User: The target is an XRE family transcriptional regulator from Burkholderiales, with this sequence: MNNLPLLGGAVNGPSFLPVDEVAKCLTYREIVRLSWAHRRVKGMTQRTLAELIGCYPSHVSDYLQSDDKPARRDLPAQRLGEWASAVGNWGVQQWLNRQANLTIMEEVIAQRAA

The starting design is a 91-residue minibinder: SESLLIEYLKRSKKLIKEDKEKYGPVLAFSSIFNVLSMFISGETDELIKEASKEDIKEYLKFLKDLYKNEYLPIGEKYGLKFSEDIKEYFN

Here is the predicted structure of the unmutated complex.
């Protein structure tokens, strides 16, 4: 994990999003959009976000499109740390960890059915 | 064989340990956060309904220890924001 940068006047370290809001996201793209919506610096532009995470602005635009077309680029795993630092929340990581716990529960239940 | 609740507990412990060792304290905190949150939200209720009183007691002890001995210290050390719902439930 890279060092967490300070974003002018912003509180140190990313925060966790409300559990119920994260749980409502059914897809990776939904949690990426929620994470952006909760960005700590409301004036942050998509261009600034692209600079902070090291990609083109058109890639950030793709990550945030609500049309969910298959051709849209997704936020890649390699940039999740920088994304969290830039927007100020762990929303995407929270969602991914939740999926892992749900998979464990499904596997445990399936083991007993065998 | 073990109840579904105890199997889930053991696999959750393993996930948290691996996240701590391989990916660092922030990911481990997130995993801990999700384990505590899933209990509070009722998402483990199906597993609890099928478990013995002894296994439920072991699960509740695990959650309480996880909150006190890992969630709070890691969050404090790395400046991570705590959930008020989790605090209210376990204090």

Where does it sit on the target?

Model: Mainly along a helical stretch from target W90 to R112, which mixes hydrophobic, polar and charged side chains, and against a patch around target F16 and V19. All structures and outcomes here come from computational predictions, not measurements. Each variant is compared with the parent, meaning the best design so far.

User: Can the E43W variant be expected to out-bind the starting design?

Model: No, it is predicted to fall far short. Binder E43, in helix 3, forms a salt bridge with target R98. Tryptophan replaces that negative charge with a bulky neutral ring, and the binder can no longer be placed reliably.

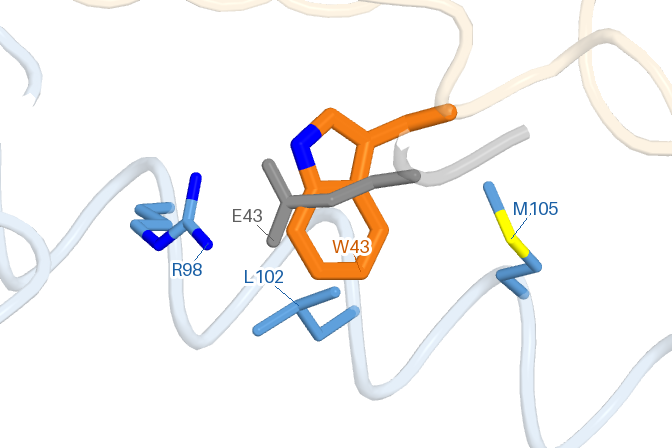
E43W beside target R98, L102 and M105, with the old side chain gray, the new one orange and target residues blue. These views use one predicted model apiece and draw its polar contacts as dashes; a bond that most other predictions lack is treated as absent in the text.

User: How would predicted binding shift if the binder took on R11V?

Model: It would likely weaken sharply. Binder R11, in helix 1, lies against target I104 and pairs with target E107. Valine has neither the reach nor the charge to do both, which may be why no dependable complex emerges.

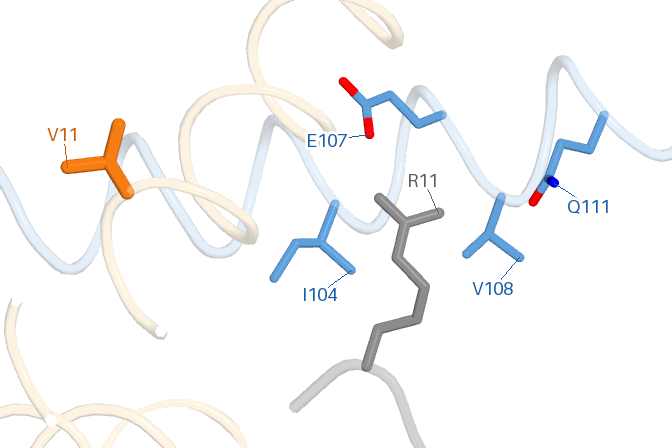
R11V overlaid on the parent's pose, near target I104, E107, V108 and Q111.

User: Does N34V show enhanced predicted affinity over the parent?

Model: Yes, the modelled gain is large. Binder N34, in helix 2, hydrogen-bonds to the backbone of target Q94 and touches target N97 and R98. Valine gives up that bond but rests against all three, suggesting that a compact nonpolar group fits better. Binder Y8 and S12 also gain hydrogen bonds to target N101, and binder L4 reaches target I109. N34V is carried forward.

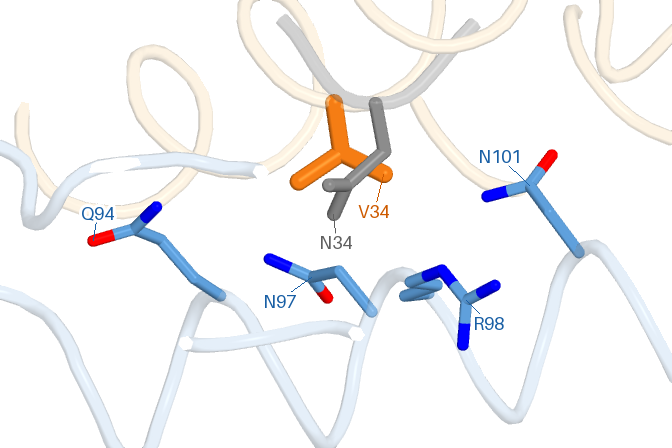
N34V among target Q94, N97, R98 and N101.

User: Can Y23I out-bind this new parent in the predictions?

Model: No, it ranks far below, with no trustworthy placement on the target. Binder Y23, in helix 1, has no consistent target contact, so the contacts do not explain this. It may help support the binder's own fold.

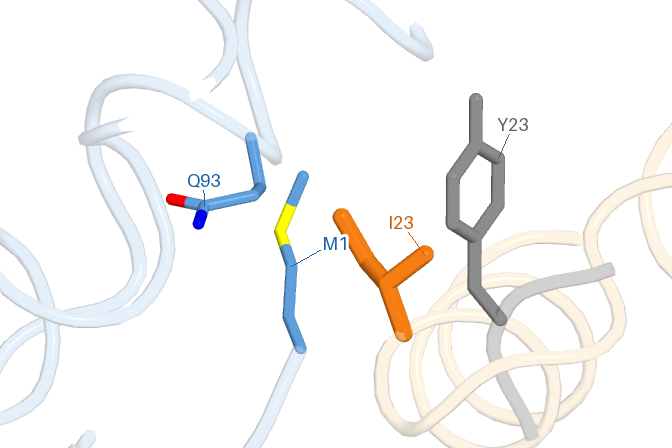
Y23I overlaid on the parent's pose, with target M1 and Q93.

User: How would modelled binding shift with S3E and R11K together?

Model: It would likely weaken greatly. Binder S3, in the opening loop, only grazes target R112, whereas glutamate forms a salt bridge with it. Binder K11 touches target I104 and V108 but lacks arginine's bridge to target E107, and binder L4 loses target I109. This pair alone cannot show which substitution does the harm.

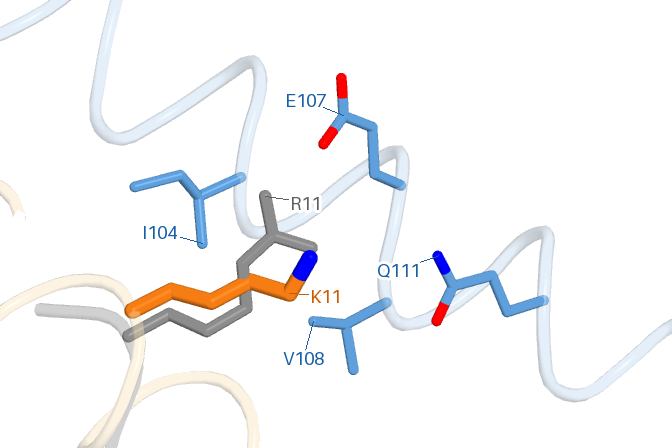
R11K beside target I104, E107, V108 and Q111.

User: Does L15N enhance computed affinity?

Model: No, computed affinity is diminished. Binder L15, in helix 1, lightly brushes target A100, N101 and I104. Asparagine keeps only a faint touch on I104, while binder L27 and S30 lose target W90. A nonpolar side chain seems preferable even at this edge.

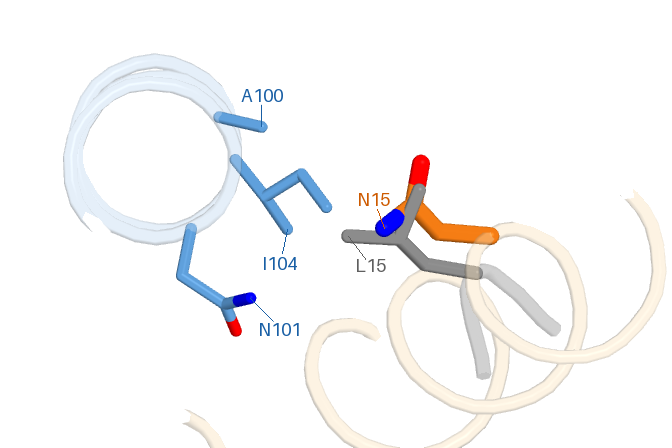
L15N near target A100, N101 and I104.

User: Can V34L be expected to out-bind the parent?

Model: No, it is predicted to fall far short. Binder V34 nestles against target Q94, N97 and R98, but with leucine the arrangement of the complex becomes uncertain. Both are hydrophobic, so leucine's extra length or different branching is the likely problem.

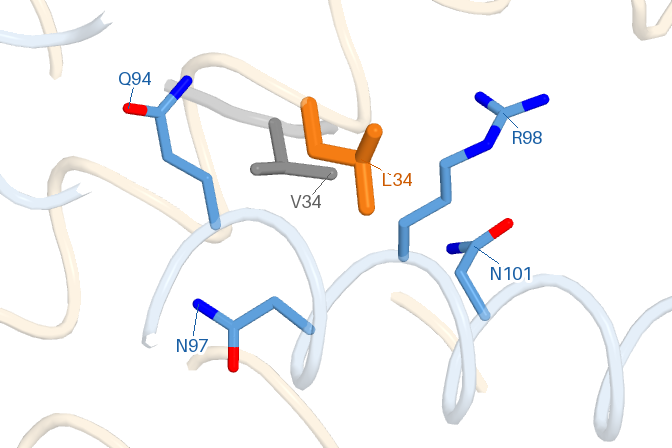
V34L among target Q94, N97, R98 and N101.

User: How would predicted binding respond to F29V with L47I?

Model: It would likely weaken a great deal. Binder position 29, in helix 2, still meets target F16, and position 47, in helix 3, still meets target M105 and I109. Binder M38 gains target M105, while binder S30 loses target W90. These modest changes do not explain so large a drop, and neither substitution can be singled out.

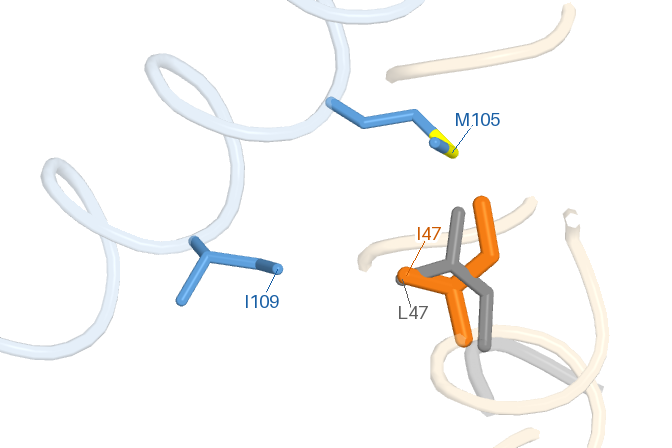
L47I beside target M105 and I109.

User: Does E2P with E43K show enhanced modelled affinity?

Model: No, it is predicted to be greatly diminished, and the complex is left unresolved. In the parent, the backbone of binder E2 hydrogen-bonds to target R112, and binder E43 pairs with target R98. Proline restricts the loop's backbone, and lysine brings a positive charge toward that R98. Either could contribute.

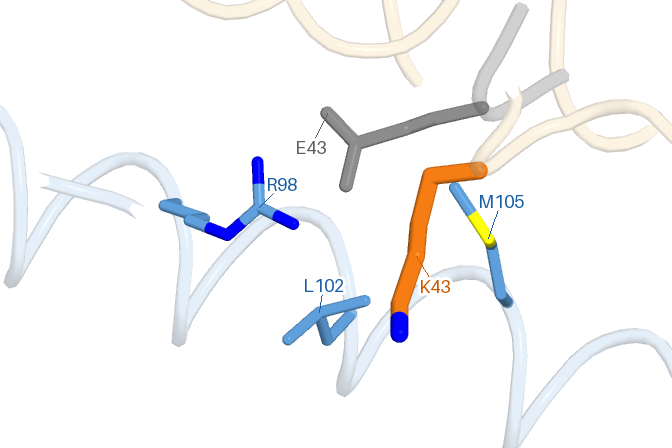
E43K near target R98, L102 and M105.

User: Can R11F with S31N out-bind the parent in the predictions?

Model: No, it falls far behind, without a reliable placement. Phenylalanine cannot reproduce binder R11's salt bridge to target E107, though it could in principle cover target I104. Binder S31, in helix 2, only skims target N97, and asparagine's effect there cannot be separated out.

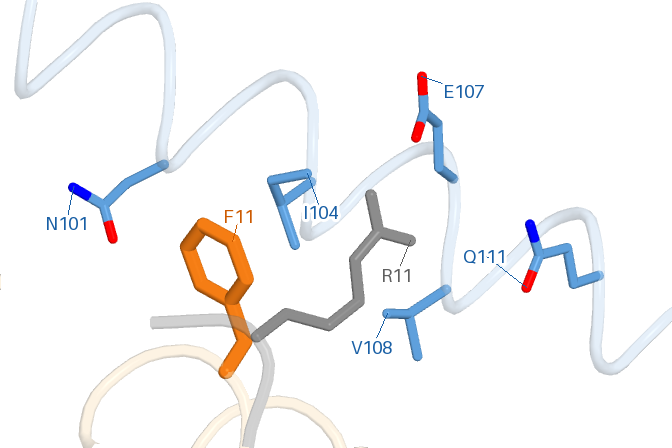
R11F near target N101, I104, E107, V108 and Q111.

User: How would computed binding shift with M38I and L47F?

Model: It would likely weaken. Binder position 38, in helix 2, keeps target R98, N101 and L102, and position 47 keeps target M105 and I109. Binder V34, S37 and S41 gain contacts with target N101, V19 and R98, respectively. However, binder S12 loses its hydrogen bond to target N101, and binder L27 and S30 leave target W90. Together, the new shapes may shift how the binder sits.

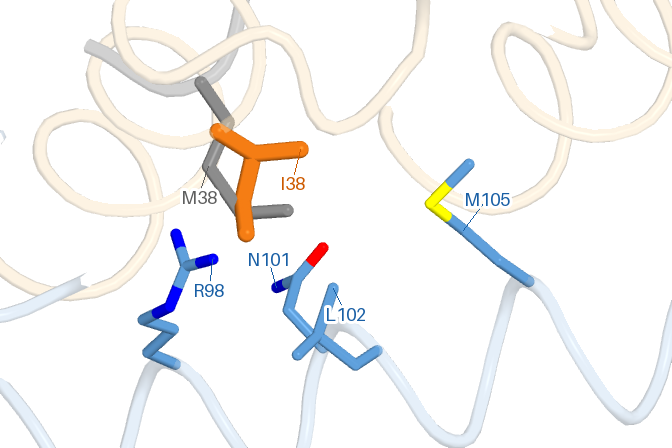
M38I among target R98, N101, L102 and M105.

User: Does S3E alone enhance predicted affinity?

Model: No, predicted affinity drops steeply. Binder S3's light touch on target R112 disappears, and this time glutamate finds no lasting partner. Binder L27 moves from target W90 to Q93 and binder V34 gains target N101, while binder L4 and S12 lose target I109 and N101, respectively. Since S3E is harmful alone, the earlier pair's result cannot be pinned on R11K.

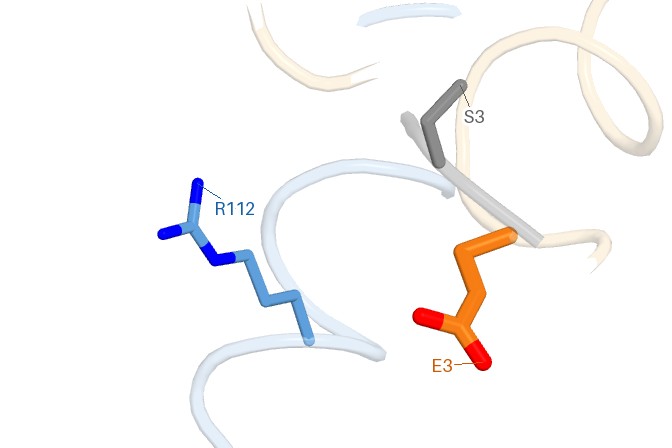
S3E near target R112.

User: Can M38I with E43K be expected to out-bind the parent?

Model: No, it is predicted to fall far short, with no well-defined complex. Binder M38 lies against target R98, N101 and L102, and binder E43 pairs with that same arginine. Charge reversal is a plausible cause, since both variants containing E43K fare badly, but neither isolates it.

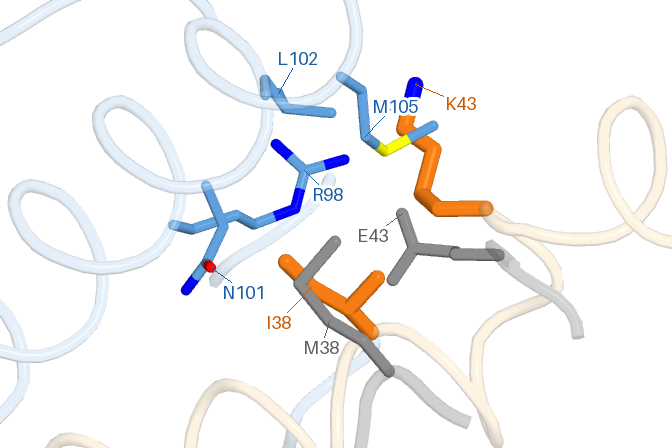
M38I and E43K near target R98, N101, L102 and M105.

User: How would modelled binding shift with E7K and M38F?

Model: It would probably strengthen. At binder position 7, in helix 1, lysine keeps the contact with target V108 and adds a hydrogen bond to target Q111. Binder F38 retains target R98, N101 and L102 and also reaches M105, plausibly because its ring offers a broader surface. Binder S12 loses its bond to target N101, and binder V34 loses target R98. Both substitutions are carried forward, with their separate contributions unknown.

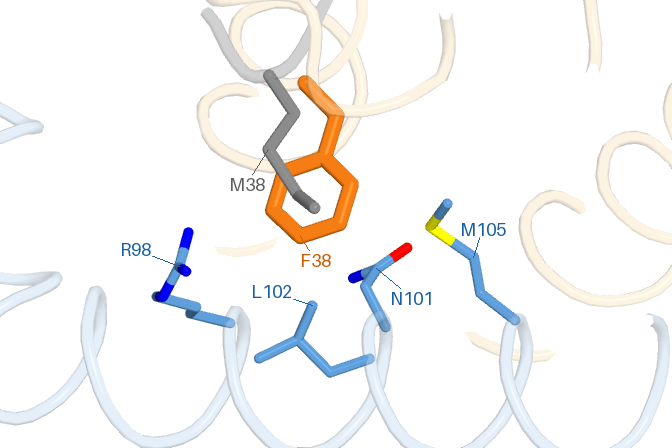
M38F among target R98, N101, L102 and M105.

User: Does V34M with L47K show enhanced predicted affinity over this parent?

Model: No, the expected affinity is far lower, and the binder's position becomes uncertain. Methionine may be too long for binder V34's place against target Q94 and N97. Lysine puts a charge where binder L47 meets the hydrophobic target residues M105 and I109. Either or both could be responsible.

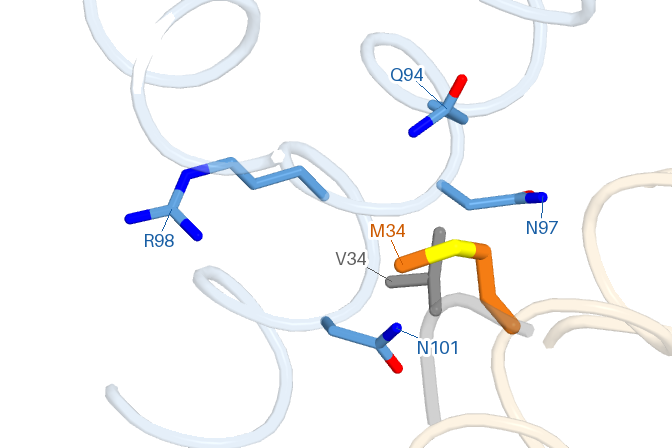
V34M among target Q94, N97, R98 and N101.

User: Can F29S with S30Y out-bind the parent in the predictions?

Model: No, it ranks far lower. Binder F29 touches target F16 and W90, whereas serine hardly reaches F16. Binder Y30 spreads over target F16, W90, Q93 and N97 but lacks serine's hydrogen bonds to N97. Binder Y8 and S31 gain target N101 and N97, respectively, binder V34 trades target Q94 for R98, and binder L47 loses target M105. The cost could come from removing one ring, accommodating the other, or both.

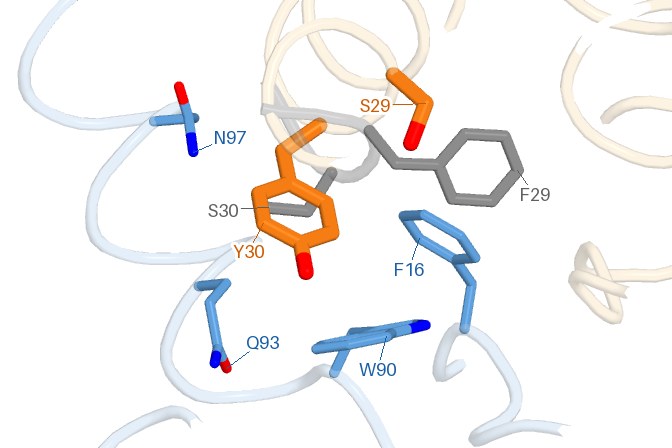
S30Y and F29S beside target F16, W90, Q93 and N97.

User: How would predicted binding shift with R11Y?

Model: It would likely weaken severely, and no credible arrangement emerges. Tyrosine offers bulk and a hydroxyl but no positive charge. As with valine, this suggests that binder R11 matters for pairing with target E107 as well as covering target I104.

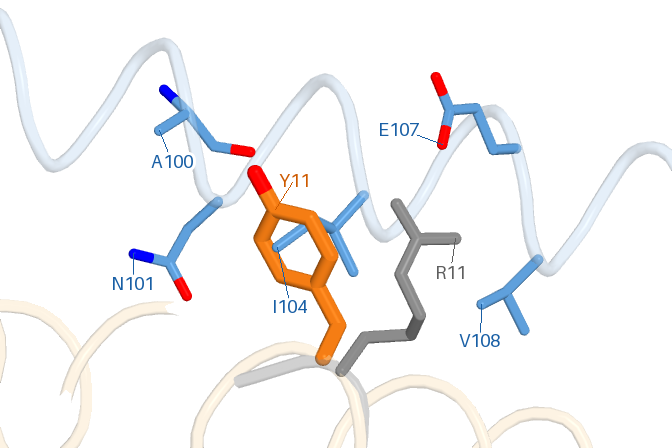
R11Y overlaid on the parent's pose, near target A100, N101, I104, E107 and V108.

User: Does S30V show enhanced computed affinity?

Model: Yes, computed affinity is enhanced. Binder S30, in helix 2, touches target W90 and hydrogen-bonds to target N97. Valine gives up that bonding and settles against target F16, W90, Q93 and Q94, a partly aromatic surface that probably suits a small hydrophobic group. Binder S31 now hydrogen-bonds to target N97 and binder K81 reaches target G13, though binder F29 loses target W90. S30V is kept.

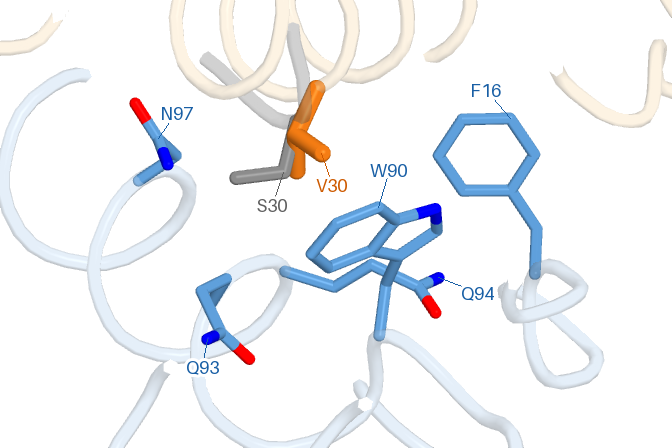
S30V among target F16, W90, Q93, Q94 and N97.

User: Which design ranks best overall?

Model: The one carrying E7K, S30V, N34V and M38F. It is predicted to bind far better than the start, with a confidently modelled interface. Its sequence is: SESLLIKYLKRSKKLIKEDKEKYGPVLAFVSIFVVLSFFISGETDELIKEASKEDIKEYLKFLKDLYKNEYLPIGEKYGLKFSEDIKEYFN

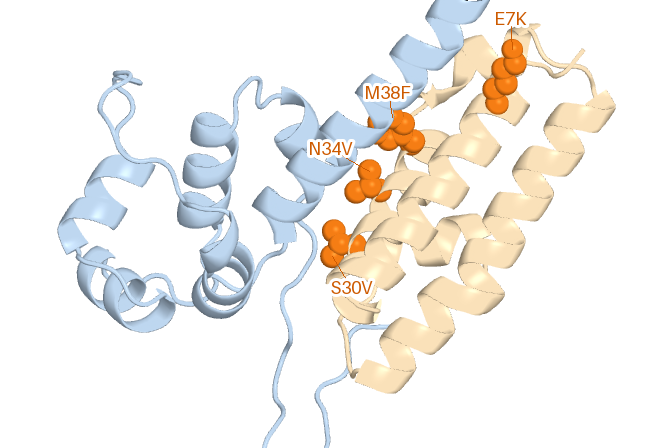
The whole final complex, with the target pale blue, the binder pale orange and side chains that differ from the start as orange spheres.

User: What does this target want from a binder?

Model: The predictions favor compact hydrophobic side chains on helix 2: valine at binder position 30, facing target F16 and W90, and at 34, against target Q94 and N97. They also favor complementary charges, with binder R11 opposite target E107 and binder E43 opposite target R98.

Around these, the best design places binder F29 and F33 against target F16, binder Y8 against target I104 and M105, and binder L47 against target M105 and I109. Binder K7 and F38 are favored as a pair, reaching target Q111 and M105, respectively.

The predictions argue against removing the charges at binder positions 11 and 43, enlarging V34 to leucine, or replacing L15 with a polar residue like asparagine. Changes to binder F29 and L47 look risky, though they appear only in pairs. Positions with little target contact also need care, since S3E and Y23I each carry a large predicted cost.